Replacements in a minibinder against a Sphingomonas DUF6973 protein

The target was a DUF6973 domain-containing protein from an unclassified Sphingomonas, possibly just one domain of it.

Target sequence: MTEMENMVRRHPMETYRAWRLAEDSKAAVEERFPREERWNGPGDAYRHLRWNFAMTQSIGKEAAEAYADSHEADGGQPANEREMDLRNNRLGRAMAVDPRFQSLMPDAAAELALRKGWLHGLQR

Starting binder: MLTEEERRELVRLADRSNTSFIEGLEEAFERRGEPLRADIGRLYAIKDRDVREYARNVSDETQDQFFLEVIAIVGFTEDEIVGFLLNMFREAWK

Predicted structure:
Amino acid sequence: MTEMENMVRRHPMETYRAWRLAEDSKAAVEERFPREERWNGPGDAYRHLRWNFAMTQSIGKEAAEAYADSHEADGGQPANEREMDLRNNRLGRAMAVDPRFQSLMPDAAAELALRKGWLHGLQR
Amino acid sequence: MLTEEERRELVRLADRSNTSFIEGLEEAFERRGEPLRADIGRLYAIKDRDVREYARNVSDETQDQFFLEVIAIVGFTEDEIVGFLLNMFREAWK
């Protein structure tokens, strides 16, 4: 039984929430970014941060990290692209437990990171 | 309310993709002339951009209830729930 299977069996509702929040983050990107920016661009960085921020608010930082790491392990992207995704994931989780940002809505947190230039991998 | 044959087909569709499952569920209830509960149908329609604002305003508990109602309506076993969730999660980023 895979690690992901074990996570789902022990915590099916956390898995459902992680999935729903990934869909919400995809939707947010579709509303805000042109199609060409959604893969390895500003929209992709926004989506990863937003998802991890929202997951941390909903299911906690440890669970959010487990789901995000499992997702990145299943991806087929080059190592450098995966590293940028991991950095944006980590930033989103850190912001969600930081008193300065933890009360923000997920879209507000991701927009702030975008405006401040905190997102990784924005160039191509 | 669902026959065993209908249940097995829906489980098979869930194993293929979330989209095929949603379409199959809607079709099964439409063929029988029974309406889906509006909330359950709206849960799966929430992915549509026209209703996304509604989805963002419902609580985690309300979303949990939508999922639990879907698994009860279909009659998923524990192994089938695990398969459904694994497939849904893997597809979220495709």

All structures and binding effects here are computed predictions, and experiments might show something different.

Round 1. With D79L/L86Y, predicted binding was greatly reduced relative to the starting design. Both positions lay in the binder's fourth helix, where D79 had formed a salt bridge with target R9 and L86 had packed against target M4, E5 and V8. The variant could not be placed reliably on the target, so its new contacts were unknown. Leucine cannot pair with an arginine's charge, and tyrosine may have been too bulky for the leucine's spot, but either replacement could have caused the drop.

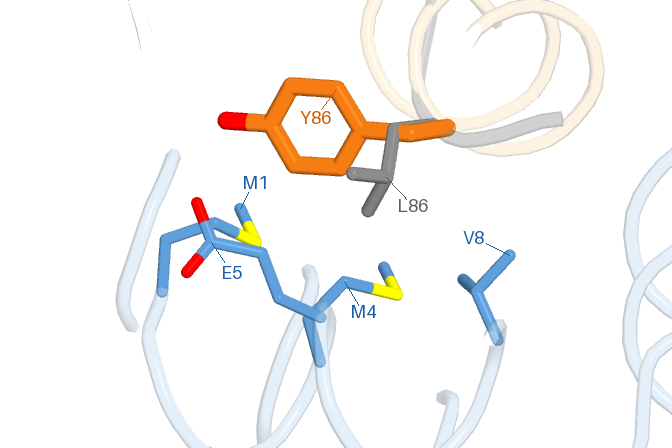
L86Y beside target M1, M4, E5 and V8, with the old side chain in gray, the new one in orange and target residues in blue. Here and below, any dashes link polar atoms that lie close in one sampled model; a bond that most other predictions lack is treated as absent in the text.

Round 2. The single replacement R56V, in the binder's second helix, was predicted to be very harmful. R56 had made a salt bridge with target E31, although it also sat near the like charge of target R32. With valine there, no dependable binding arrangement emerged. A short, uncharged side chain cannot make that bridge, which suggests that the attraction to E31 outweighed any repulsion from R32. Valine's poor fit in helices may also have contributed.

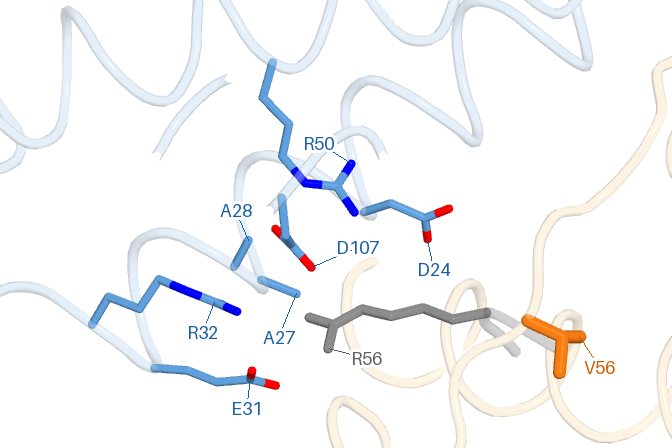
R56V laid onto the earlier design's pose, with nearby target residues including E31 and R32.

Round 3. F67W/V82E made the modelled interface deteriorate sharply. F67, in the binder's third helix, had rested on target M13 and Y16, while V82, in the fourth, had rested on target V8 and R9. The position of the altered binder was too uncertain to interpret. Glutamate near an arginine can look attractive, but here it also put a charge beside the nonpolar V8, and tryptophan needs more room than phenylalanine. The round did not separate these possible costs.

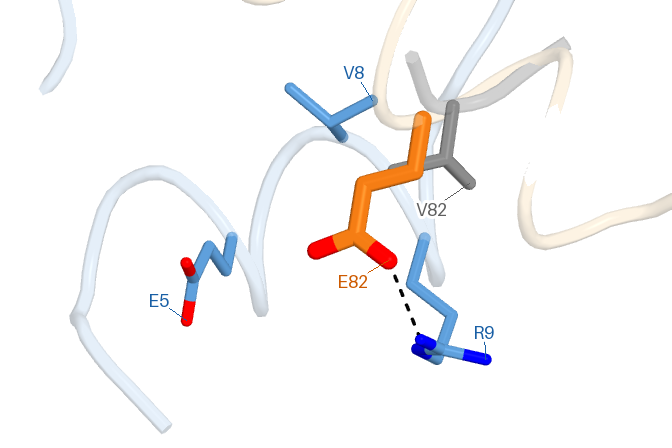
V82E with target E5, V8 and R9.

Round 4. I73L/F89M was predicted to be helpful, and the variant became the best design so far. Position 73, in the binder's third helix, had no consistent target contact before or after. In the fourth helix, F89 had touched target M4, A18, W19, W51, Y67 and H71. M89 kept M4, A18 and W19 and added T15, giving up the rest. Binder W93 also reached target M4, while binder Q63 lost a hydrogen bond to target Y16 and binder M88 stopped packing on that tyrosine. Flexible methionine may have settled more easily than a rigid ring, or L73 may have steadied its helix, but neither was tried alone.

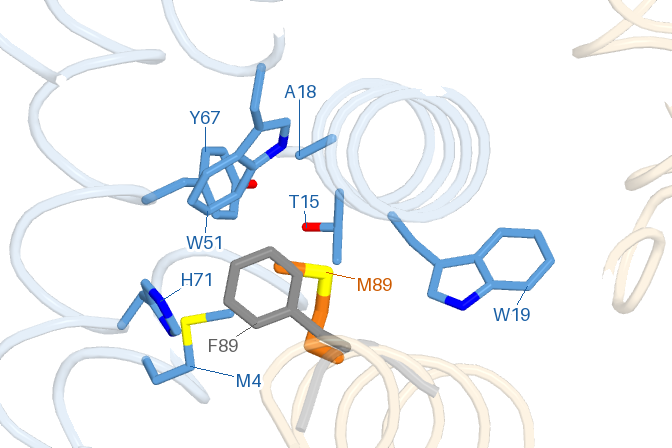
F89M among target M4, T15, A18, W19, W51, Y67 and H71.

Round 5. Predicted binding fell a long way with D64S/L68I, both in the binder's third helix. D64 had packed on target M13 and formed a salt bridge with target R17, whereas L68 only grazed M13 in the best design so far. No reliable complex was obtained for the variant. Losing the negative charge opposite R17 is a plausible cause, since serine is both neutral and short, although an effect from the differently branched isoleucine could not be excluded.

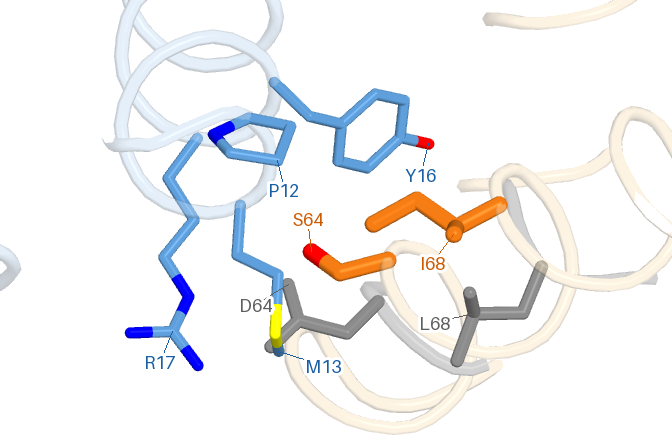
D64S/L68I with target P12, M13, Y16 and R17.

Round 6. For I46P/F67Q, the modelled interface deteriorated severely. I46, in the binder's second helix, had leaned against target E23, and F67 still covered target M13 and Y16. The variant had no well-defined placement. Proline lacks the backbone NH that helical hydrogen bonding needs, and glutamine exchanges a flat hydrophobic ring for a polar amide. Either the binder's fold or its packing against the target could therefore have suffered.

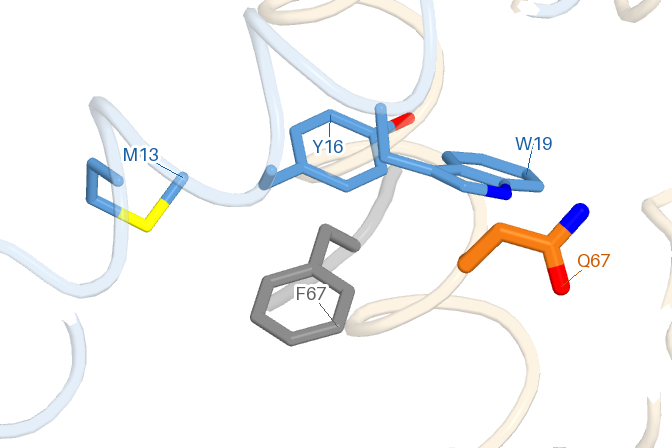
F67Q laid onto the earlier design's pose, beside target M13, Y16 and W19.

Round 7. E91D was predicted to be harmless, but it offered no clear gain and was not carried forward. This residue near the end of the binder's fourth helix only brushed target K26, whether it was glutamate or aspartate. Shortening the side chain while keeping its charge apparently mattered little at such a peripheral position.

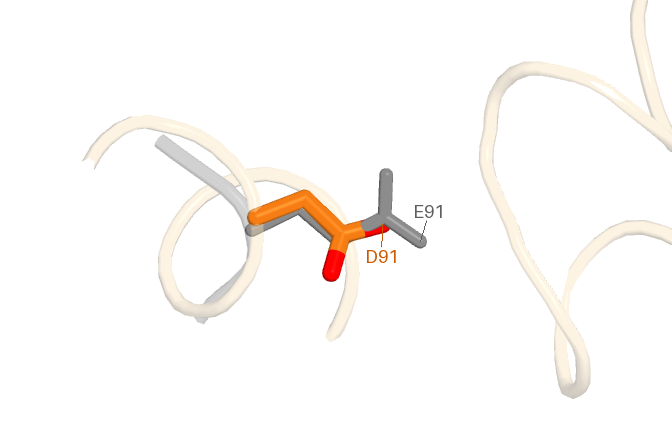
E91D, with no target residue close enough to be drawn.

Round 8. Q63L, in the binder's third helix, greatly reduced predicted binding. In the best design so far, Q63 packed against target R20 and shared a backbone hydrogen bond with target Y16. With leucine, the binder had no trustworthy position on the target. Leucine is similar in size and well suited to helices, so the likelier problem was the loss of the polar amide beside a charged arginine and a hydrogen-bonding partner.

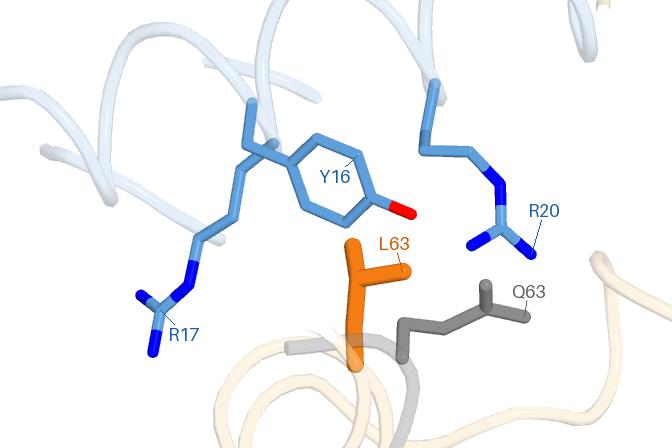
Q63L with target Y16, R17 and R20.

Round 9. Q63I was predicted to be very harmful as well. The glutamine's contacts with target Y16 and R20 again gave way to an uncertain arrangement. Isoleucine branches closer to the backbone than leucine, yet the two fared alike. That pointed toward a need for glutamine's polarity or its slender reach, though no other polar residue was tried there.

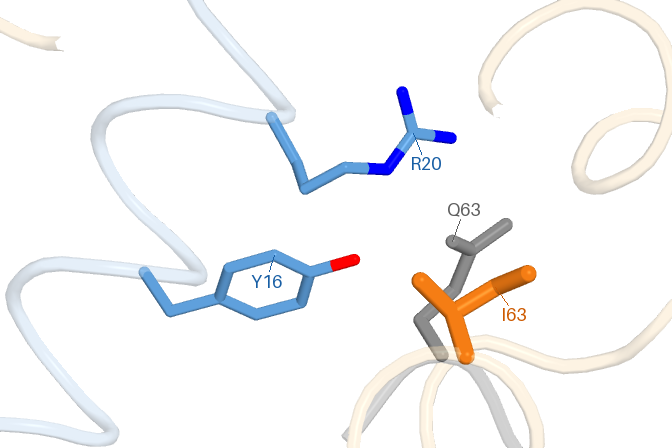
Q63I with target Y16 and R20.

Round 10. Combining replacements in the binder's third and fourth helices, Q63L/M88Q left predicted binding far below that of the best design so far. Q63 had contacted target Y16 and R20, M88 had packed on target W19, and the variant could not be positioned with any certainty. Since Q63L alone had already caused a large drop, the result showed only that M88Q did not rescue it.

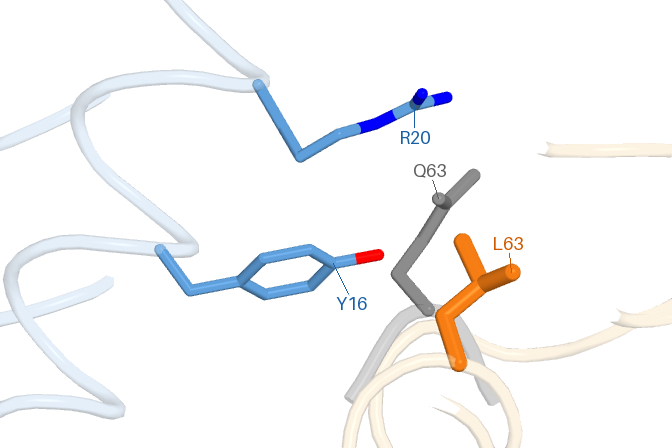
Q63L, from the Q63L/M88Q variant, with target Y16 and R20.

Round 11. The modelled interface improved with E9Y/S17A, which became the best design so far. Neither position, both in the binder's first helix, had previously kept a steady contact with the target. Now the binder shifted, with Y9 packing on target A28, E31 and D107 and hydrogen bonding to D107, and A17 packing on target R20. Their neighbours joined in: binder R12 formed a salt bridge with target E31, and binder L13 and R16 settled against target A27. Binder W93 lost its contact with target M4.

Tyrosine offers a ring for packing and a hydroxyl for hydrogen bonding, which plausibly suited this acidic patch better than a negative glutamate. Alanine favours helices and fits small gaps. The gain belonged to the pair, and may have come from bringing the first helix into the interface.

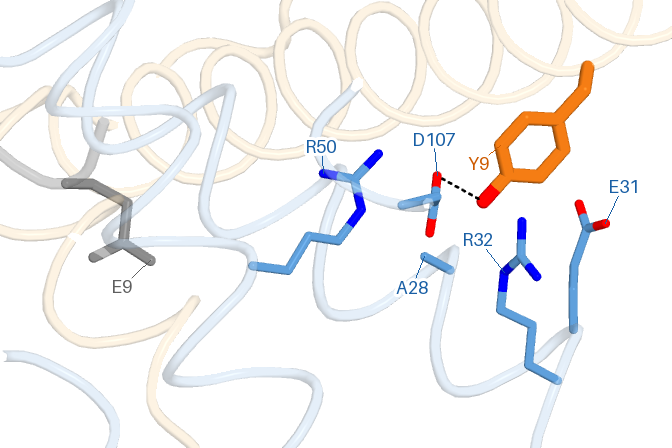
E9Y with the old binder laid onto the new pose, near target A28, E31, R32, R50 and D107.

Round 12. On this updated binder, F67Q alone reduced predicted binding drastically. F67 had continued to pack on target M13 and Y16, and the glutamine variant gave no credible complex. Unlike round 6, there was no proline to share the blame. The methionine and tyrosine seemed to need a hydrophobic partner, even with the binder's first helix engaged.

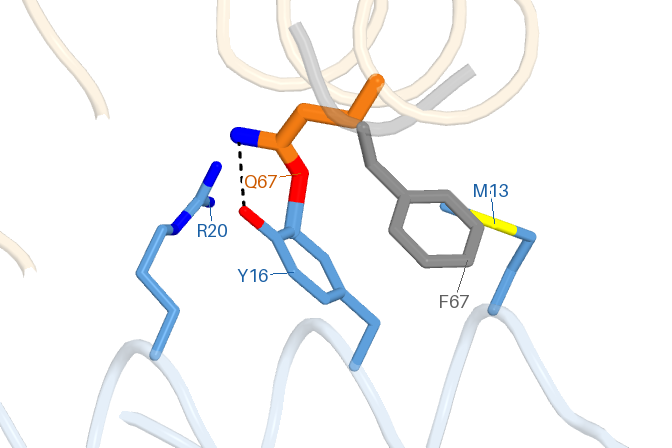
F67Q with target M13, Y16 and R20.

Round 13. F67I/A92E was predicted to do substantial harm. F67 had covered target M13 and Y16, and A92, near the binder's C-terminus, had made a backbone hydrogen bond with target K26. The variant's contacts could not be assigned reliably. Isoleucine is hydrophobic but lacks phenylalanine's flat face, while glutamate would add bulk and negative charge near target E23. Every variant that replaced F67 had fared badly, consistent with a need for that particular shape, but only the glutamine had been tested alone.

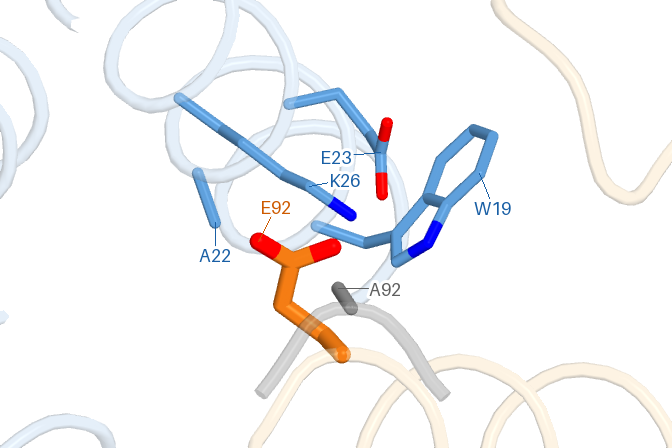
A92E with target W19, A22, E23 and K26.

Round 14. Predicted binding improved with M88L, in the binder's fourth helix, giving a new best design so far. M88 had packed on target W19, and L88 kept that packing while adding a backbone hydrogen bond to the same residue. Elsewhere, binder D50 gained a salt bridge with target R20. Leucine's side chain cannot hydrogen bond, so its more compact, less flexible shape presumably helped seat the helix against the tryptophan.

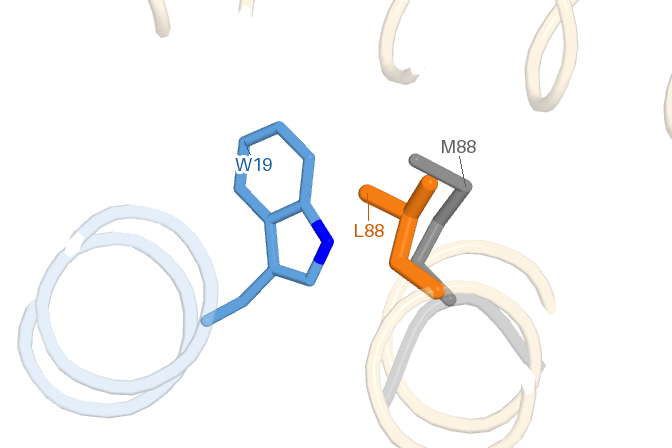
M88L beside target W19.

Round 15. D50F/E78D left predicted binding essentially unchanged and was not kept. In the binder's second helix, D50 gave up its salt bridge with target R20, and F50 found no lasting contact. Binder E78 had only skimmed target R9, and D78 made no regular contact. Meanwhile, binder L2, E6 and Y9 gained packing on M105 in a target loop, as Y9 lost packing on target A28 and E31 and binder L13 left target A27. These changes may have offset one another, and the D50 bridge appeared dispensable in this setting.

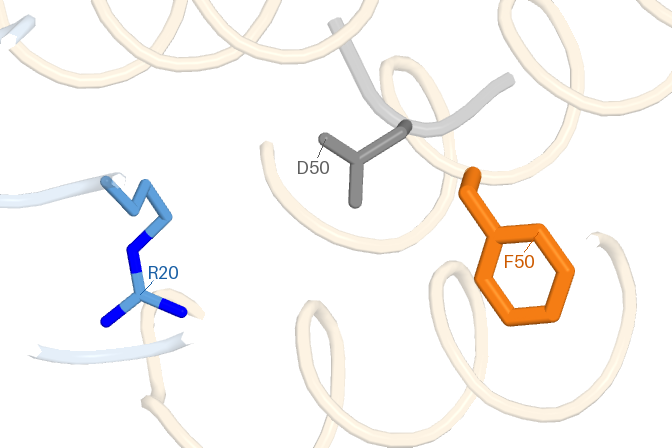
D50F beside target R20.

Round 16. With Y9G, the modelled interface deteriorated, though less severely than in rounds such as 12 and 13. In the best design so far, binder Y9 packed on target A28, E31 and D107 and hydrogen bonded to target R32 and D107. Glycine maintained none of this. The single replacement supported a contribution from the tyrosine, with the caveat that glycine can also loosen a helix.

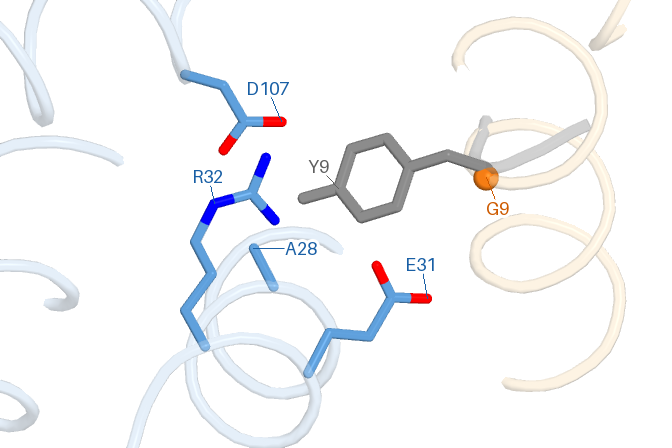
Y9G with target A28, E31, R32 and D107.

Round 17. R16K/E91I was predicted to be harmful and was not carried forward. Like R16, the binder's K16 packed on target A27 and formed salt bridges with target E30 and E31. Binder I91 likewise kept the backbone hydrogen bond that E91 made with target K26. The bridge from binder D50 to target R20 disappeared, but it had also gone in round 15 with no net cost, so the contacts did not readily explain the decline. Arginine's broader charged group or the negative charge at position 91 may have mattered.

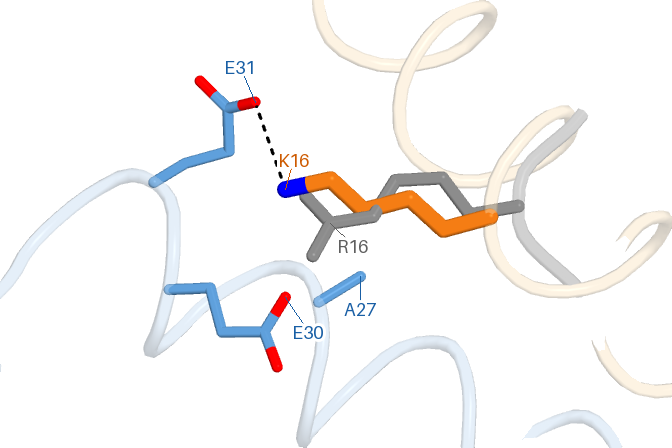
R16K with target A27, E30 and E31.

The best design overall came from round 14 and carried E9Y/S17A/I73L/M88L/F89M. Its predicted binding was greatly improved over the start, and its interface was modelled with confidence.

Final binder: MLTEEERRYLVRLADRANTSFIEGLEEAFERRGEPLRADIGRLYAIKDRDVREYARNVSDETQDQFFLEVIALVGFTEDEIVGFLLNLMREAWK

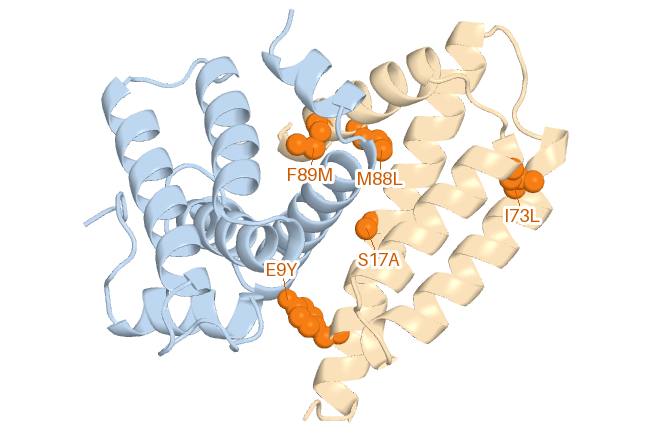
The final complex, with the target in pale blue, the binder in pale orange and side chains that differ from the start as orange spheres.

For this target, the predictions favored a hydrophobic centre bordered by matched polar contacts. Binder F67 covered target M13 and Y16, while binder V82, L85 and L86 lined the target surface running from M4 to Y16. At target W19, leucine was preferred to methionine at binder position 88, alongside M89, which had arrived together with L73. Binder W93 packed on target A22, R47, W51 and H71, though it was never varied.

Around that centre, the predictions favored glutamine at binder position 63 beside target R20, and were consistent with keeping acidic binder D60 and D64 opposite target R17 and D79 opposite target R9. On the first helix, they favored Y9 near target D107, introduced with the small A17, and retained R12 and R16 facing the acidic patch at target E30 and E31. Binder R56 had been important in the starting pose, although it made no steady contact in the final one.

The clearest replacements to avoid were leucine or isoleucine at binder position 63, glutamine at 67, glycine at 9 and, at least in the starting pose, valine at 56. Evidence against a helical proline, extra bulk in the packed centre or removing the acids at 64 and 79 came only from paired replacements. Modest changes at binder positions 50 and 78, tested together, and the conservative E91D were tolerated without any predicted gain.